# Reading a minibinder's interface with a Prevotella lipocalin-like protein

The target is a lipocalin-like domain-containing protein from an unclassified Prevotella, possibly just one domain of it: MKTRVLFAMMACLFAGLLTGCSDDEEIDIHMLDGKWEKVYDADEVAEGSVEYEFQAREYVQGTFTGTIFVHDIAAGDTTIPFRWLYGSSLASQKELYIEYENDSGQTERDSYFVAVLTKHACRLVSTETDKQGNHVKVINLRRIK

The starting design was an 83-residue minibinder: MSEIERQFRELFDKVRAALERNPDDEVARALAELVEEVIERLPDLSEEDQEDLLRAGRNFYRNMEKYPFTPEDVRYAFSAYLN

A model of the two together, with the target as the first chain:
Amino acid sequence: MKTRVLFAMMACLFAGLLTGCSDDEEIDIHMLDGKWEKVYDADEVAEGSVEYEFQAREYVQGTFTGTIFVHDIAAGDTTIPFRWLYGSSLASQKELYIEYENDSGQTERDSYFVAVLTKHACRLVSTETDKQGNHVKVINLRRIK
Amino acid sequence: MSEIERQFRELFDKVRAALERNPDDEVARALAELVEEVIERLPDLSEEDQEDLLRAGRNFYRNMEKYPFTPEDVRYAFSAYLN
Repeated sequence: MKTRVLFAMMACLFAGLLTGCSDDEEIDIHMLDGKWEKVYDADEVAEGSVEYEFQAREYVQGTFTGTIFVHDIAAGDTTIPFRWLYGSSLASQKELYIEYENDSGQTERDSYFVAVLTKHACRLVSTETDKQGNHVKVINLRRIK
Repeated sequence: MSEIERQFRELFDKVRAALERNPDDEVARALAELVEEVIERLPDLSEEDQEDLLRAGRNFYRNMEKYPFTPEDVRYAFSAYLN
């Protein structure tokens, strides 16, 4: 079993290297742009809605950069830069970074795996996990017209 | 049998083979279950939605050993279409 699993993993890595550009093309990287509403678990929604609007400004060497406009009825509106390292073959999780300054003026960076991106659905899963191995933040989004 | 149905059945067969090699693979199990449900409900889906789901399913299958997908990721991707 271990030998066959290792061989299968090696074959997958080799196939991924040979088809790296094709694999990257299976996700429409421009599909992130536009307006999305946050989908809540049943116990998360109290009084409001949160909308995310992604605007990609630049795509250079496999990296998107742009702006997220977050419209949160409870917390107010914010504007945040983002970087999405979609095109790097060594960025195997296709991570999306959100960078902002905290109250102390220090830059903080939240890192997400873009686990789902279709015409209707986007799921961002934080790369940070808690002590039990659960992702500390998940953002589920549904596209608005 | 339509071409899109043939492509979903091909995907299903590949995911089932992966699950047979590793029966504890919860991502593969979730994917197999949801692809099978899509096949049963194809007449209720638009061509655009069928193509979106096929693309999503193929992405999971091709990348599930490379990326730390969870069963919840798979379920969320399909839930927008299957309710």

The site centered on the target's stretch from Phe113 to Arg123, two strand segments joined by a loop carrying Thr118, Lys119 and His120, with Asn140 to Arg142 nearby. The binder's third helix met that loop, its fourth helix lay on the strands, and the binder loop between them covered the target's Phe113.

All structures and binding outcomes here were computed by a prediction model, and none was measured in an experiment. Each mutant was built on the baseline, the best design up to that point.

Mutant 1. K14E with Y76F scored far below the starting design. The binder's Tyr76, on helix 4, had hydrogen-bonded to the backbone of the target's Leu141. Phenylalanine lacks the necessary hydroxyl, though it still lay against the target's Ala121, Arg123 and Asn140. The pose shifted, and the binder's Phe69 and Asp73 each lost a packing contact. Position 14, on helix 1, made no lasting target contact either way, so the blame could not be assigned.

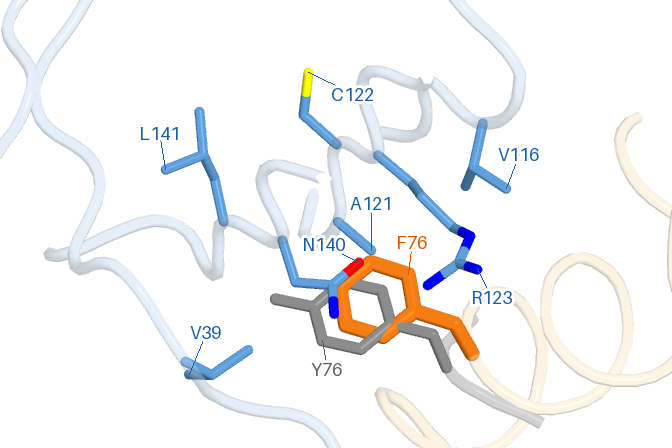
Y76F with the old side chain in gray, the new one in orange, and target residues including Ala121, Arg123 and Leu141 in blue. The close-ups each come from a single predicted structure, whose polar contacts are dashed; some don't hold up in repeat predictions, and the text doesn't count them.

Mutant 2. With P68S, Y76S and A77R, predicted affinity decreased sharply. The binder's Pro68 had rested on the target's Phe113, while Tyr76 and Ala77 both touched its Val116. The model could not place this mutant reliably. Two small polar side chains and a long charged one were probably a poor match for that nonpolar surface.

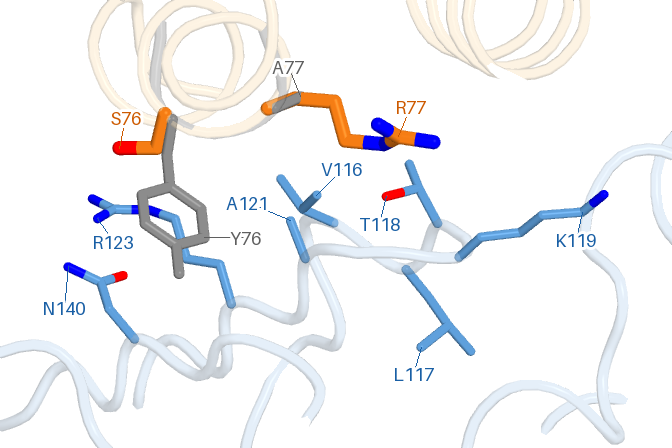
Y76S and A77R laid onto the baseline's pose, near the target's Val116, Ala121 and Arg123.

Mutant 3. R55H, R62E and A77S together scored below the baseline. The binder's two helix 3 arginines had only grazed the target, Arg55 at Glu25 and Met31, and Arg62 at Asp23. Their replacements made no lasting contact, while Ser77 still sat on the target's Val116. Removing positive charge beside this acidic stretch may have cost something, as may putting a hydroxyl against valine.

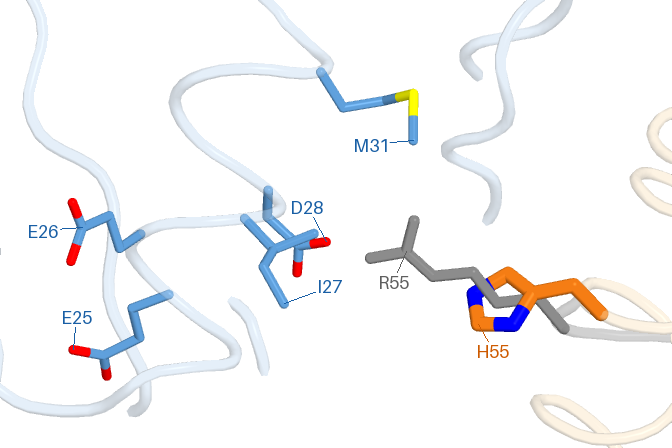
R55H beside the target's Glu25, Ile27 and Met31.

Mutant 4. The pair E48P and D52N was predicted to bind much more weakly. Both helix 3 residues had leaned on the target's Lys119, with Glu48 forming a salt bridge. No dependable pose emerged. The substitutions removed two negative charges beside a lysine, and proline may also have disturbed the helix.

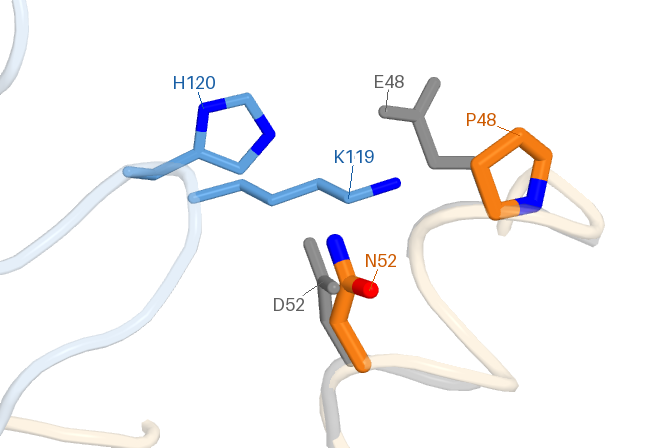
D52N and E48P placed on the baseline's pose beside the target's Lys119 and His120.

Mutant 5. D73T plus Y76F fell far below the baseline, and its placement was uncertain. The binder's Asp73 had touched the target's Ala115 and formed a salt bridge with Arg123, which neutral threonine cannot do. Losing that charge pair along with Tyr76's hydrogen bond plausibly left helix 4 poorly anchored.

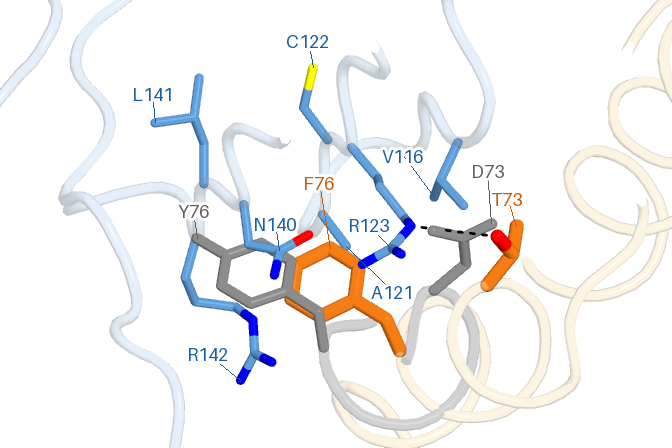
Y76F and D73T with the target's Val116, Arg123 and Leu141.

Mutant 6. D52N returned alongside K66Y, and predicted affinity decreased steeply. The binder's Lys66, on helix 3, had no stable target contact, whereas Asp52 lay against the target's Lys119. Asparagine keeps the size but drops the charge, making it the likelier suspect. Without a trustworthy pose, however, the new tyrosine could not be ruled out.

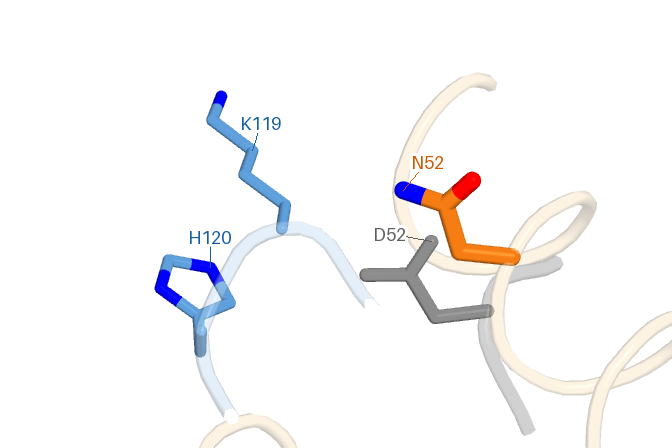
D52N next to the target's Lys119 and His120.

Mutant 7. E51A, Y67F and Y76F gave a design predicted to bind more weakly. The binder's loop residue Tyr67 had hydrogen-bonded to the backbone of the target's Ser92; Phe67 instead packed against the target's Gln93, Phe113 and Ala115. Phe76 gave up the Leu141 bond, and the binder's Phe69 slipped off Phe113. Position 51 stayed clear of the target. The two missing hydroxyls offered a possible explanation, though neither was tested alone.

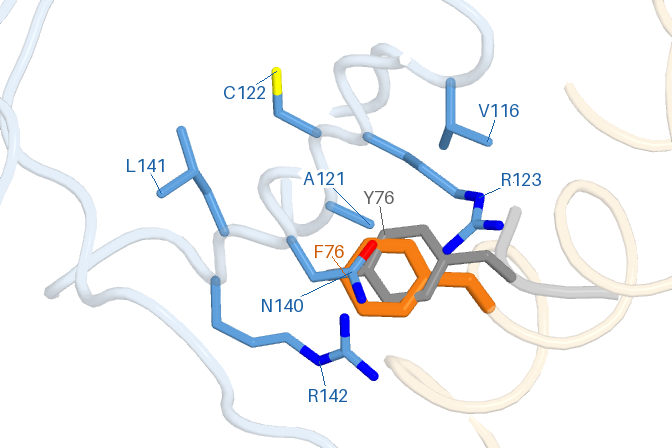
Y76F among the target's Ala121, Cys122, Arg123, Asn140 and Arg142.

Mutant 8. With E48D, N59R and N63G, all on helix 3, predicted affinity increased. The binder's Asn59 had merely brushed the target's Lys94. Arg59 reached the target's Ile27 and hydrogen-bonded to the backbones of Val114 and Ala115, a task suited to its length and multiple donors. Asp48 lost the salt bridge to the target's Lys119, and position 63 made no lasting contact before or after. Arg59 seemed the likeliest source of the gain, although it was not isolated. All three substitutions entered the baseline.

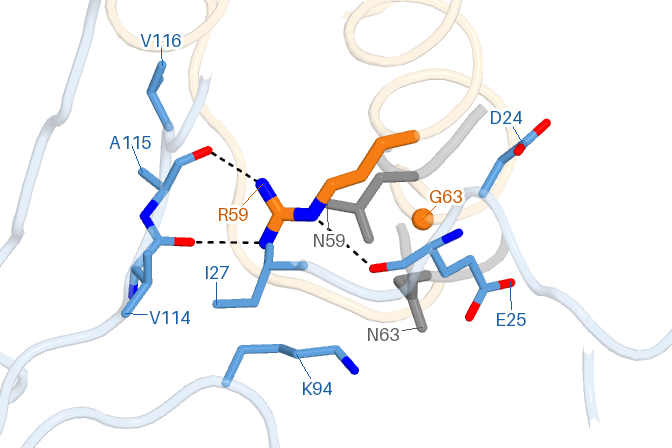
N59R and N63G near the target's Ile27, Lys94, Val114 and Ala115.

Mutant 9. D52A, Y76L and A77E scored far below this new baseline, with no reliable pose. In the baseline, the binder's Asp52 hydrogen-bonded to the backbone of the target's Lys119, and Tyr76 bonded to both Leu141 and Arg142. Alanine and leucine side chains can make none of those bonds. Glu77 also brought a charge to the position facing the target's Val116, probably an awkward fit.

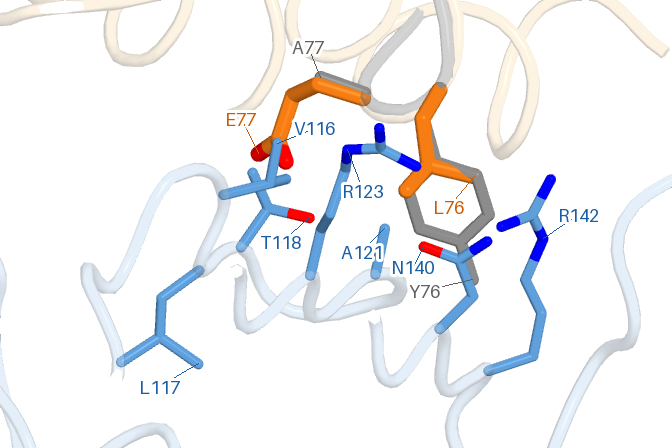
Y76L and A77E overlaid on the baseline's pose, with the target's Val116, Arg123 and Arg142.

Mutant 10. Predicted affinity decreased greatly with D73Y and A80W. On helix 4, Asp73 had paired with the target's Arg123 and Ala80 had rested against Arg142. The model found no convincing arrangement. Two large rings may have crowded the helix away from the strands, besides removing the salt bridge.

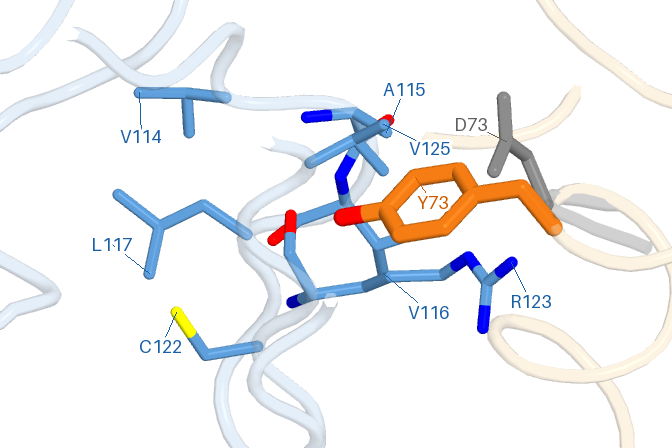
D73Y set onto the baseline's pose, near the target's Ala115, Arg123 and Val125.

Mutant 11. The combination of D52Y, Y76A and A77G was predicted to bind far more weakly and could not be docked with confidence. It replaced the acid beside the target's Lys119 with a bulky ring, and stripped away the side chains covering Ala121, Arg123 and Val116. Lost packing seemed a likely cause, and glycine may have loosened helix 4.

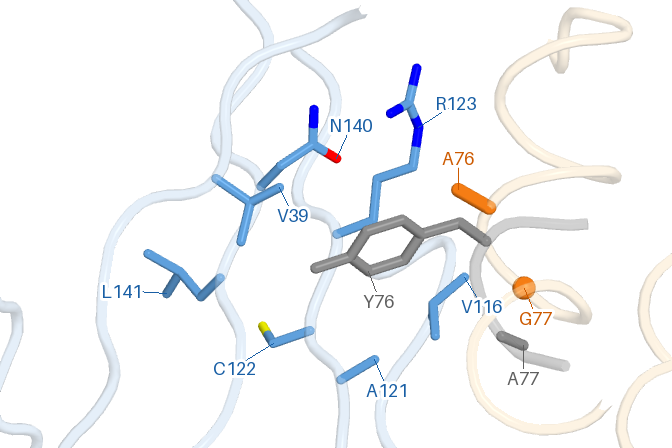
Y76A and A77G facing the target's Val116, Ala121 and Arg123.

Mutant 12. K66Q, F69I and Y76R scored well below the baseline, a large drop that left the pose unresolved. The binder's Lys66 had no regular partner, but Phe69 had covered the target's Phe113 and Ala115, and branched isoleucine may not reproduce that fit. Arg76 put positive charge where the ring had met the target's Arg123 and Arg142, probably inviting repulsion.

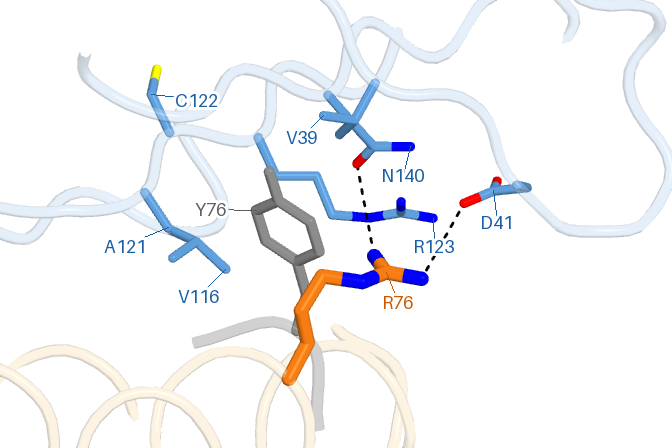
Y76R with the target's Val39, Asp41, Arg123 and Asn140.

Mutant 13. D49K and F60A, both on helix 3, brought a large decrease in predicted affinity. Lys49 lost the hydrogen bond that Asp49 had made to the target's His120, and Ala60 lost a light touch on Ala115 and Val116. The binder's Asp52 also lost its backbone bond, and Tyr67 left the target's Lys94, although Tyr76 regained Val116. A positive charge near the target's Lys119 may have unsettled the contact with that loop, and removing Phe60 may have weakened the binder's own packing.

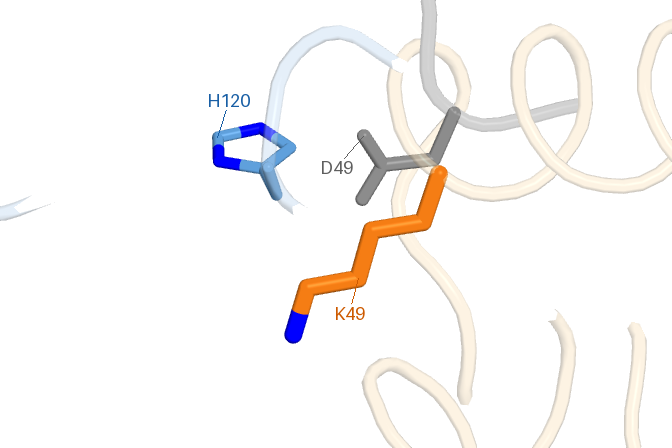
D49K beside the target's His120.

Mutant 14. D52N, F69H and E72I together were predicted to bind much more weakly, with no credible pose. Position 52 again lost its charge beside the target's Lys119, and a more polar ring replaced the one on Phe113. The binder's Glu72, on helix 4, had only skimmed the target's Arg123, but its charge may have helped. Any of the three could have contributed.

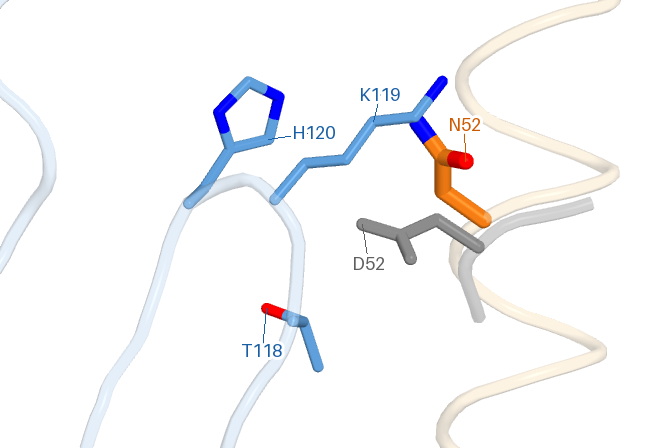
D52N superimposed on the baseline's pose, by the target's Thr118, Lys119 and His120.

Mutant 15. A56G, F69A and D73Y scored far below the baseline, and the binder's position was again uncertain. Its Ala56, on helix 3, had made only glancing contact with the target's Thr118. The other two substitutions removed the ring on Phe113 and the salt bridge to Arg123, which probably mattered more.

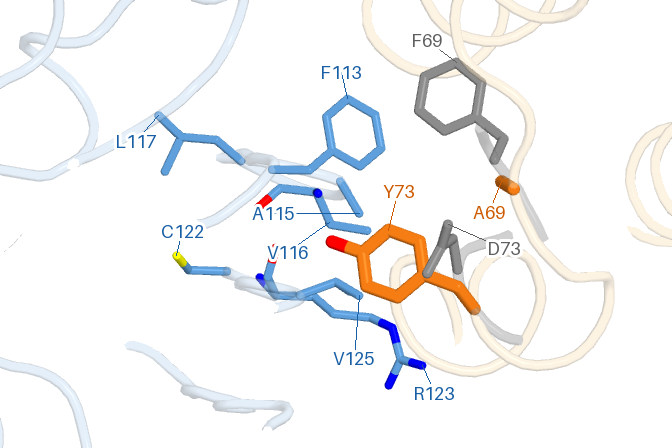
D73Y and F69A laid onto the baseline's pose, near the target's Phe113, Ala115 and Arg123.

Mutant 16. R9Y with Y76F was predicted to bind more tightly. Phe76 lost the hydrogen bonds to the target's Leu141 and Arg142, kept its packing on Ala121, Arg123 and Asn140, and added Cys122. The binder's Tyr67 moved from the target's Lys94 to Gln93, while position 9, on helix 1, made no lasting contact with either side chain. These contacts did not clearly explain the gain. Since Y76F had also appeared in three poorer mutants, its effect may depend on the accompanying substitutions, but its hydroxyl was evidently dispensable here. Both substitutions were kept.

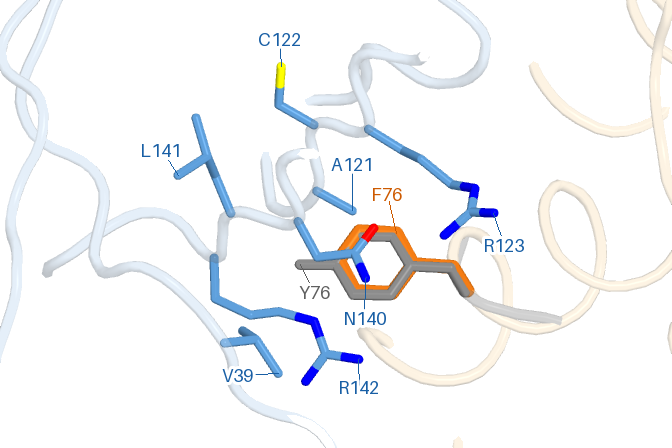
Y76F against the target's Ala121, Cys122, Arg123 and Asn140.

Mutant 16 was the best design overall, carrying R9Y, E48D, N59R, N63G and Y76F. It scored far above the start, with a confidently modelled interface.

Its sequence was: MSEIERQFYELFDKVRAALERNPDDEVARALAELVEEVIERLPDLSEDDQEDLLRAGRRFYRGMEKYPFTPEDVRFAFSAYLN

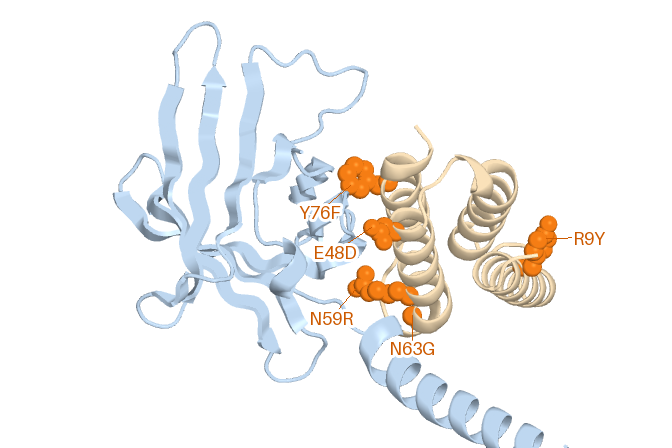
The final complex, with the target in pale blue, the binder in pale orange, and side chains that differ from the start as orange spheres.

## What this target wants

Because substitutions always came in groups, the advice for each position is an inference. On binder helix 3, the predictions favor aspartates at 49 and 52 for the target's His120 and Lys119, and arginine at 59 to reach the backbone of Val114 and Ala115. In the binder's loop, they favor keeping Tyr67, Pro68 and Phe69 around the target's Phe113.

On helix 4, they favor aspartate at 73 for the target's Arg123, an aromatic ring at 76 over Ala121 and Asn140, and small alanines at 77 and 80 against Val116 and Arg142. The binder's Ser79 and Tyr81 completed the modelled interface with hydrogen bonds to the target's Arg142 and Thr118.

The changes to avoid, going by the predictions, are removing the acids at binder positions 49, 52 or 73, replacing Phe69, putting a non-aromatic residue at 76, and adding charge at 77 or bulk at 80.